# Designing a minibinder against a phage protein

A phenylalanine sat in a loop at the binding site, its aromatic ring flanked by a small serine and a glycine. It belonged to our target, a putative phage protein from Lauvirus lau218.

The target sequence: MKTGILKTKNNNSKNPASDEYYTPPEGIEPLVKFLNKELRYYEPTAGKSQRIVKYLTSKGFNITGSKPDEDFLKGDFSDYDAIITNPPFSNKGDFIERCYEIGKPFALLMPVSTIQGQKRGKRFIEDGIELLVLNKRVSFIKPDNTIAGSPSFGVAWFCHGILPEKLQFHEARK

The starting design, a three-helix minibinder: SLVAEFERLLEELRDLEVANGGNPLDPDAPIHRRIRARMERLLARGFTAEEIEGEYDRHEARMLRRALRQ

Predicted starting complex, target first:
């Protein structure tokens, strides 16, 4: 649960709840049809709950979650084919840069406003990005395992090398 | 107008991102309280939830298409 916070927010001490929200199945399911069961996925912010890892494993995908002492911003990930995670909000910029540096396909769950950063926007245009925008009714899970409310604005999978189009909108409702 | 209301909302979102950063997935983050307050004011002015949500979705789509401009 706290691995991402401890690794990415060295001075955020005693308020871990502000950076840790977990992705429910309805937030992951829209991505499933674009994933490949022959690839080995890595989830660098799996935490103790490992919700993305557990859900995708239950769907037959090969995915490995980070261990508490792993530092995604460093190290060798050549044994994995792609990265899927909901990065910590306070350090999403470093995660984005690291994903491009590794050079493998990735899917990062972030607010759609992330597309507008001046530095990030330039990187997205130059290196490519594809967005799968989720239905706003997706409810995220708090660190205490209770259901949070739905976001009031768009959240998207920011993908590289995964989606067939630059922009898609998905209804998560069934 | 709904357009003017959503432009003011976007200014607030930009200001909150600059000022405190709060995790947007946290339903208690200041950004969500401000969004809810805006939505409540629009409802009180007689706009329906469908009108409010529709305009927000169209504005979001316009912003994304412009940012990805291809």
């Amino acid at each position: 649960m706290k691995t991402g916070i401890l690794k990415t927010k060295n001075n955020n001490s005693k308020n871990p709840a502000s950076d840790e929200y977990y992705t429910p199945p309805e937030g992951i399911e829209p991505l499933v049809k674009f994933l490949n069961k022959e690839l080995r996925y890595y989830e660098p912010t799996a935490g103790k709950s490992q919700r993305i890892v557990k859900y995708l494993t239950s769907k037959g995908f090969n995915i490995t979650g980070s261990k508490p002492d792993e530092d995604f911003l460093k190290g060798d990930f050549s044994d994995y084919d792609a990265i899927i995670t909901n990065p910590p909000f306070s350090n999403k910029g470093d995660f984005i840069e690291r994903c491009y540096e590794i050079g493998k396909p990735f899917a990062l769950l972030m607010p759609v406003s992330t597309i507008q950063g001046q530095k990030r926007g330039k990187r997205f245009i130059e290196d490519g990005i594809e967005l799968l925008v989720l239905n706003k009714r997706v409810s995220f899970i708090k660190p205490d395992n209770t259901i949070a409310g739905s976001p009031s604005f768009g959240v998207a999978w920011f993908c590289h090398g995964i989606l067939p189009e630059k922009l898609q909108f998905h209804e998560a409702r069934k | 107008s709904l357009v003017a209301e959503f432009e003011r909302l976007l200014e607030e979102l930009r200001d909150l991102e600059v000022a405190n950063g709060g995790n947007p997935l946290d339903p208690d983050a200041p950004i969500h309280r401000r969004i809810r307050a805006r939505m409540e004011r629009l409802l009180a002015r007689g706009f329906t939830a469908e009108e409010i949500e529709g305009e927000y979705d169209r504005h979001e789509a316009r912003m994304l298409r412009r940012a990805l401009r291809q």

That phenylalanine was Phe153. The binder had 70 residues, so every higher number you meet belongs to the target, and every swap was made in the binder. All structures, and every verdict on whether a swap strengthened binding, weakened it or left it alone, came from computation rather than experiment. Each candidate was built on the best design so far, which I'll call the working design.

## The first helix and its adjoining loop

The first candidate changed leucine 13 to histidine, and predicted affinity fell. Leu13, in the first helix, had made no consistent target contact, and the variant could not be placed reliably, so contacts offered no explanation.

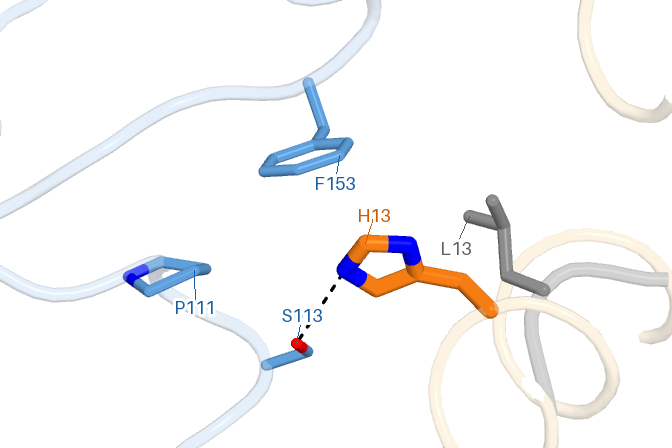
Leucine 13 to histidine near Pro111, Ser113 and Phe153, with the old side chain gray, the new one orange and target residues blue. The close-ups each come from a single predicted structure, whose polar contacts are dashed; the text goes by what most predictions agree on, which may be fewer bonds.

Next came asparagine 23 to glutamine, isoleucine 31 to methionine, alanine 61 to asparagine and methionine 63 to leucine, a set the calculation disfavored. The original residues had rested against Phe89, Phe153, Phe169 and Gln116, respectively. With the new binding mode uncertain, no single swap could be blamed.

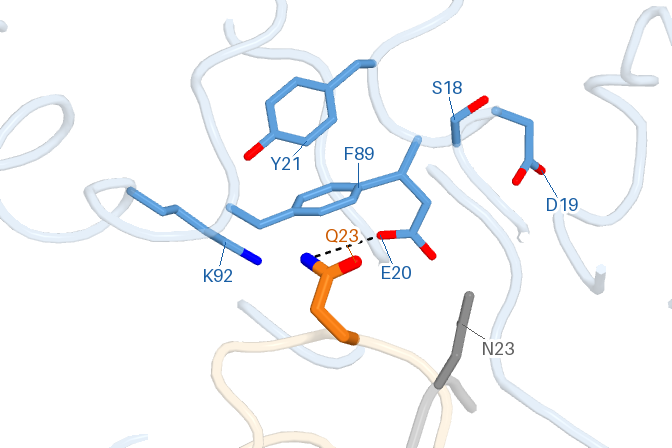
Asparagine 23 to glutamine, with the target's Tyr21, Phe89 and Lys92.

Glutamate 17 to isoleucine, proline 24 to alanine, tyrosine 56 to arginine and leucine 68 to aspartate were together expected to hurt. Glu17 had formed a salt bridge with Arg120, Pro24 had nestled against Phe89, Pro111 and Phe153, and Leu68 had met Leu167. No dependable pose emerged, though trimming one hydrophobic contact and charging another plausibly contributed.

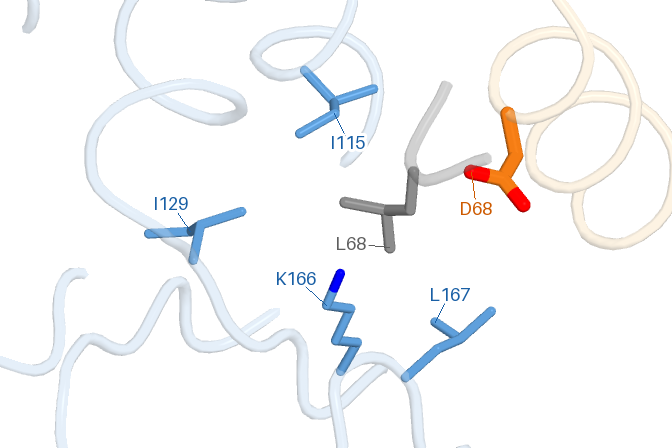
Leucine 68 to aspartate, laid onto the earlier pose, near Ile115, Ile129, Lys166 and Leu167.

The fourth candidate combined leucine 13 to histidine, glutamate 17 to methionine, aspartate 26 to proline and tyrosine 56 to isoleucine. Predicted affinity rose. Met17 gave up the Arg120 salt bridge to lie against Ser113 and Phe153. In the third helix, Ile56 settled on Phe140, whereas the tyrosine had only grazed Ser152 and Phe153. His13 brushed Pro151 and Phe153, and loop position 26 still had no steady partner.

The binder also shifted, gaining hydrogen bonds from Arg14 to Gln116 and from its Gly21 backbone to Lys92. Better hydrophobic packing may have helped, but credit belonged to the group, especially since His13 alone had been disfavored. This became the working design.

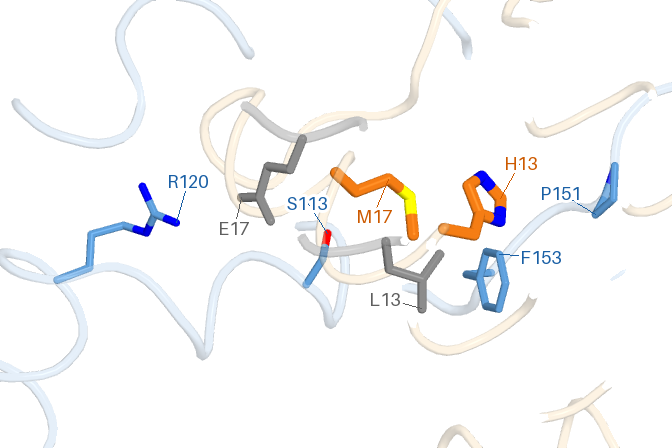
Glutamate 17 to methionine and leucine 13 to histidine, with Ser113, Arg120, Pro151 and Phe153.

## The second helix and Ile141

Changing leucine 43 to tyrosine was predicted to be strongly deleterious. Leu43 had leaned on Ile141 and Asn145, and the variant found no convincing placement. Perhaps the rigid, longer ring did not fit there.

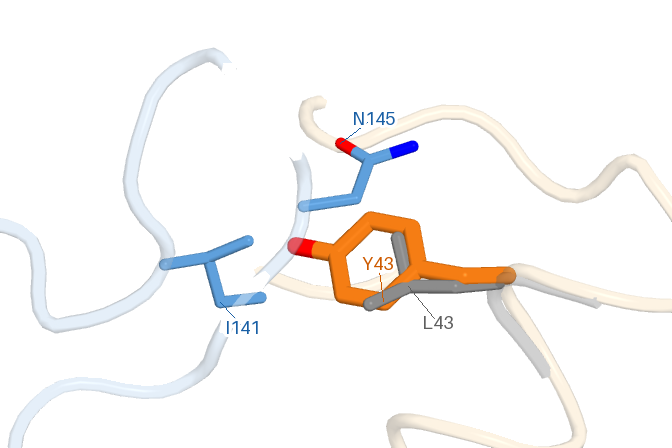
Leucine 43 to tyrosine, laid onto the earlier pose, beside Ile141 and Asn145.

## Around Ser113 and Gln116

With arginine 14 to methionine, the design was far more likely to bind, by the model. The arginine had hydrogen-bonded to Gln116; the methionine instead packed against Ser113 and Phe153. Along the same helix, Leu10 gained contact with that ring while Met17 lost it, and farther off the binder's Met63 reached Ile115. A flexible, uncharged chain apparently suited the aromatic surface better than a charged one. The swap was carried forward, and the working design now held Met14.

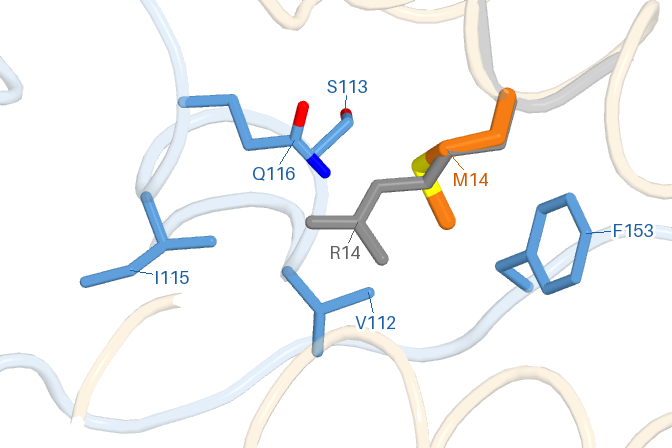
Arginine 14 to methionine, with Ser113, Gln116 and Phe153.

Methionine 63 to tryptophan, in the third helix, was expected to hurt. The indole kept Ile115 and Gln116 as partners but exchanged Val112 for Ser113, while the binder's Arg36 lost its hydrogen bond to the Gly149 backbone. The extra bulk may have unsettled the wider fit.

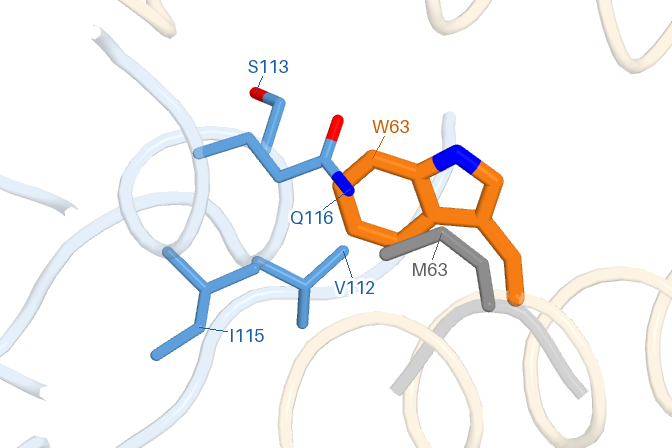
Methionine 63 to tryptophan among Val112, Ser113, Ile115 and Gln116.

In the binder's loop, glycine 22 to asparagine sent predicted affinity down sharply. The glycine backbone had hydrogen-bonded to Lys92 and Ser113. Asparagine lost the Lys92 bond, although it added others to Arg120 and the backbones of Ser113 and Gln116. Why didn't those compensate? Possibly the loop needed a shape that glycine adopts more easily.

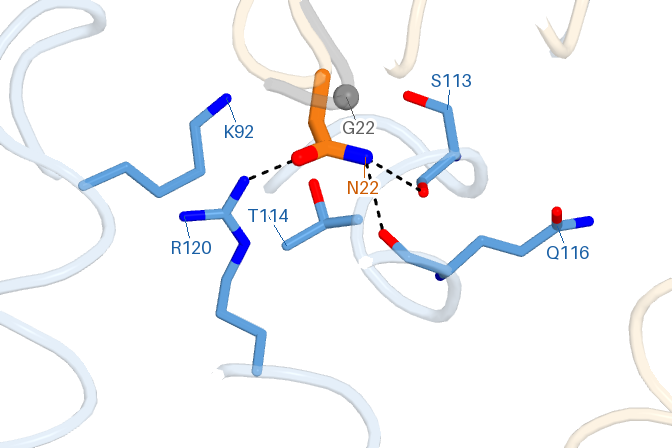
Glycine 22 to asparagine, with Lys92, Ser113, Gln116 and Arg120.

## Along the third helix

Another candidate carried methionine 14 to arginine, histidine 32 to tyrosine, glutamate 53 to methionine and methionine 63 to glutamine. The calculation strongly disfavored it. Glu53 had made a salt bridge with Arg173 and hydrogen bonds to Ser139 and the backbones of Phe140 and Ile141; methionine merely lay against Arg137 and Phe140. Arg14 and Gln63 only skimmed Gln116, while Tyr32 kept the Ser150 contact. Undoing Met14 probably cost a good deal by itself, so the price of losing Glu53 remained unclear.

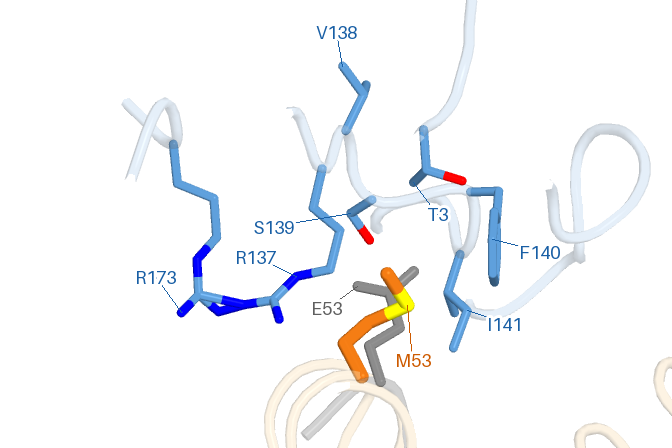
Glutamate 53 to methionine, with Arg137, Ser139, Phe140, Ile141 and Arg173.

Glycine 22 to asparagine, glutamate 60 to glutamine, alanine 61 to arginine and glutamine 70 to glutamate made binding much less likely, by the model. The binder moved. Position 60 left Val112, Phe153 and Gly154 for the region around Phe89 and Lys92, and position 61 left Phe169 for Ser90. Asn22 had no lasting contact, and position 70 stayed marginal. Asn22 had been strongly disfavored alone, so the others' share was unknown.

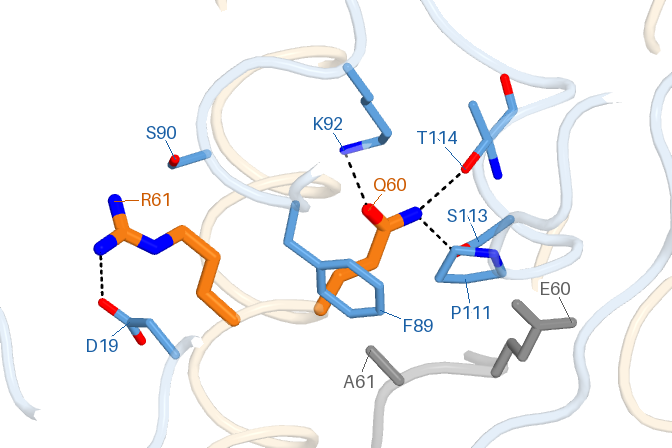
Glutamate 60 to glutamine and alanine 61 to arginine near Phe89, Ser90 and Lys92, with the old binder laid onto the new pose.

Histidine 59 to phenylalanine was predicted to be roughly neutral. Either ring rested on Phe153, suggesting that this contact did not need histidine's nitrogens. The working design kept its histidine.

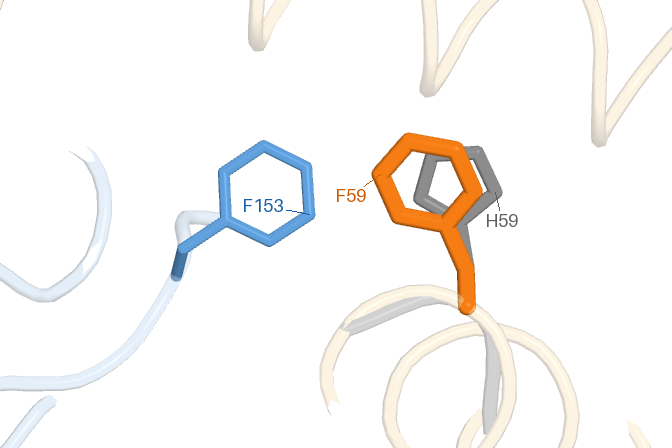
Histidine 59 to phenylalanine beside Phe153.

Then came glycine 22 to serine, glutamate 40 to asparagine, leucine 43 to valine and leucine 64 to phenylalanine, and predicted affinity fell steeply. Phe64 retained the leucine's hydrophobic partners and added Leu131 and Val133, and Asn40 still touched Ile147. However, the shorter Val43 no longer reached Ile147, and Ser22 lost the backbone bond to Lys92. The glycine swap was again a suspect, though not an isolated one.

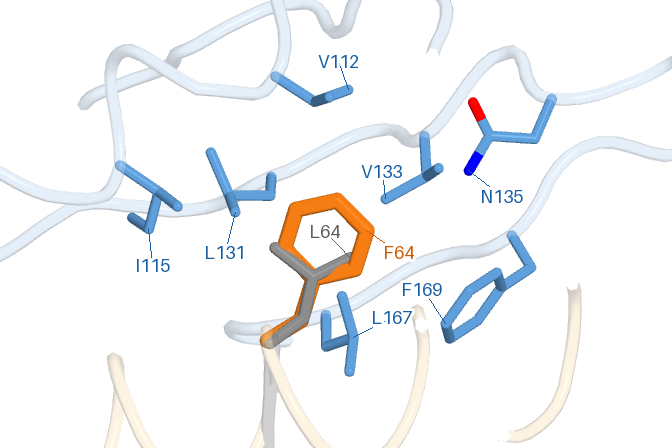
Leucine 64 to phenylalanine among Val112, Ile115, Leu131, Val133, Leu167 and Phe169.

Alanine 61 to phenylalanine was disfavored by the calculation. The ring met Phe169, just as the methyl group had, and found no new partner. Meanwhile the binder's Gly22 lost its Lys92 bond and Glu53 its packing on Phe140, so making room may have strained other contacts.

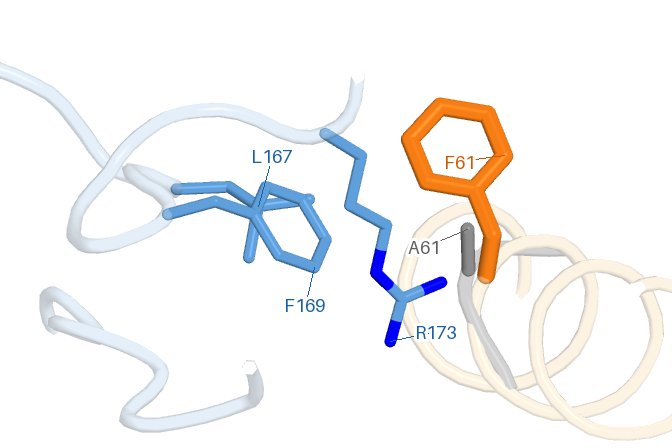
Alanine 61 to phenylalanine near Leu167, Phe169 and Arg173.

Shortening glutamate 60 to aspartate was predicted to be deleterious. Aspartate kept the Val112 contact and the hydrogen bond to the Gly154 backbone, and even gained a salt bridge with Arg137, but it no longer packed against Phe153. With charge unchanged, reach seemed to matter.

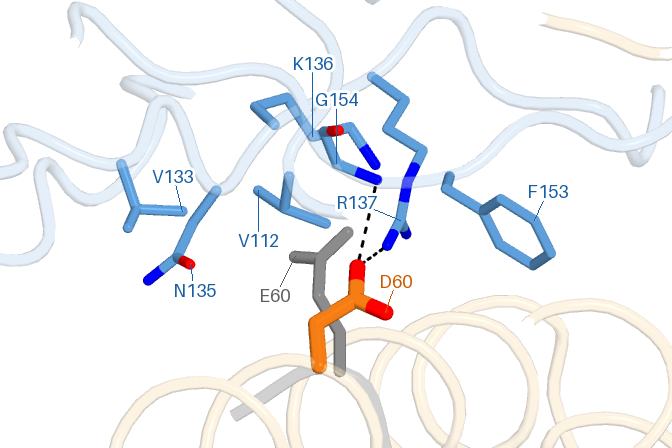
Glutamate 60 to aspartate, with Val112, Arg137, Phe153 and Gly154.

At the same position, glutamate 60 to tyrosine was expected to hurt greatly. Tyrosine held on to Phe153 but surrendered Val112 and the Gly154 bond, and the binder's Leu10 and His13 both came away from Phe153. Glutamate seemed to offer what neither replacement could, a slender stem long enough to pack and a tip that bonded to backbone.

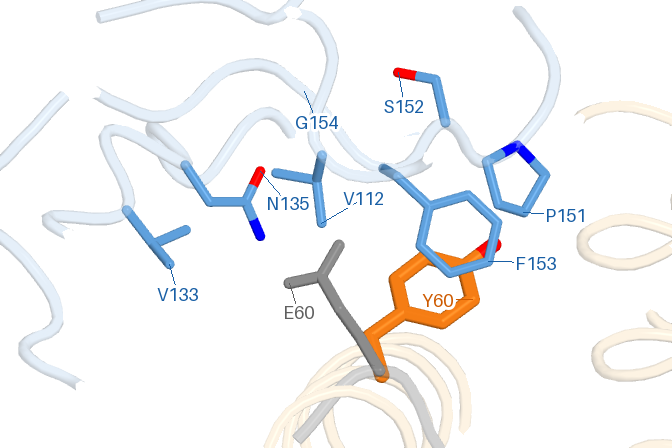
Glutamate 60 to tyrosine, with Val112, Phe153 and Gly154.

A candidate with leucine 10 to valine, methionine 14 to threonine, valine 18 to glutamate and leucine 68 to phenylalanine was heavily disfavored by the calculation. The shorter Val10 and Thr14 scarcely reached Phe153, and Glu18 lost the backbone hydrogen bond to Arg120. Phe68 kept Leu167 but left Ile115 for Ile129, Leu131 and Lys166. Uncovering Phe153 was a plausible cause, although the swaps could not be separated.

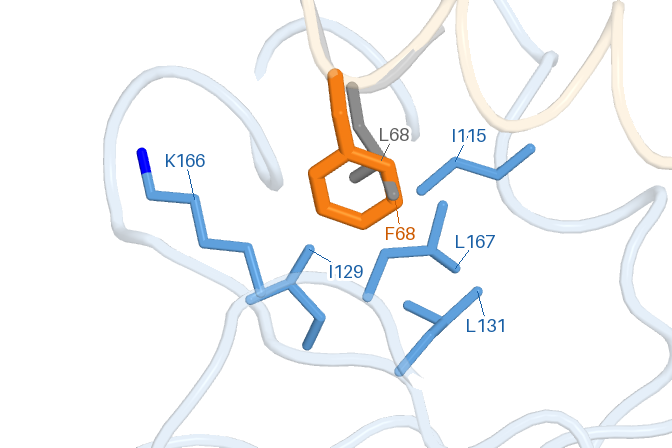
Leucine 68 to phenylalanine among Ile115, Ile129, Leu131, Lys166 and Leu167.

## The whole interface

The best design overall was the sixth candidate, with predicted binding far better than at the start. It carried leucine 13 to histidine, arginine 14 to methionine, glutamate 17 to methionine, aspartate 26 to proline and tyrosine 56 to isoleucine.

Its sequence: SLVAEFERLLEEHMDLMVANGGNPLPPDAPIHRRIRARMERLLARGFTAEEIEGEIDRHEARMLRRALRQ

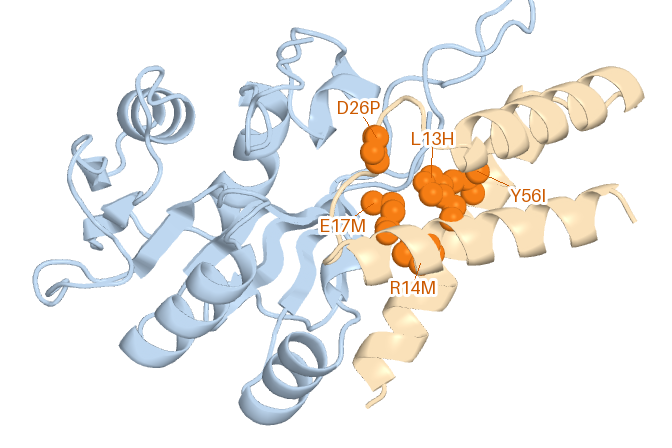
The final complex, with the target pale blue, the binder pale orange and side chains that differ from the start as orange spheres.

So what did this target want? The predictions favored surrounding Phe153 with largely nonpolar packing from binder positions 10, 13, 14, 56 and 59. The clearest evidence was for methionine over arginine at 14, while 59 accepted either ring tried. The binder's Met63, Leu64, Ala67 and Leu68 covered the hydrophobic patch of Val112, Ile115, Leu167 and Phe169, and its Leu43 lay against Ile141.

For polar contacts, the predictions favored glycine at 22, bonding through its backbone to Lys92 and Ser113, and glutamate at 60, reaching both Phe153 and Gly154. The binder's Glu53 also made extensive bonds, though it was never tested alone. The things to avoid, by the model, were a side chain at 22, a shorter acid at 60, and bulky aromatics at 43, 60, 61 or 63, even when they brought new contacts.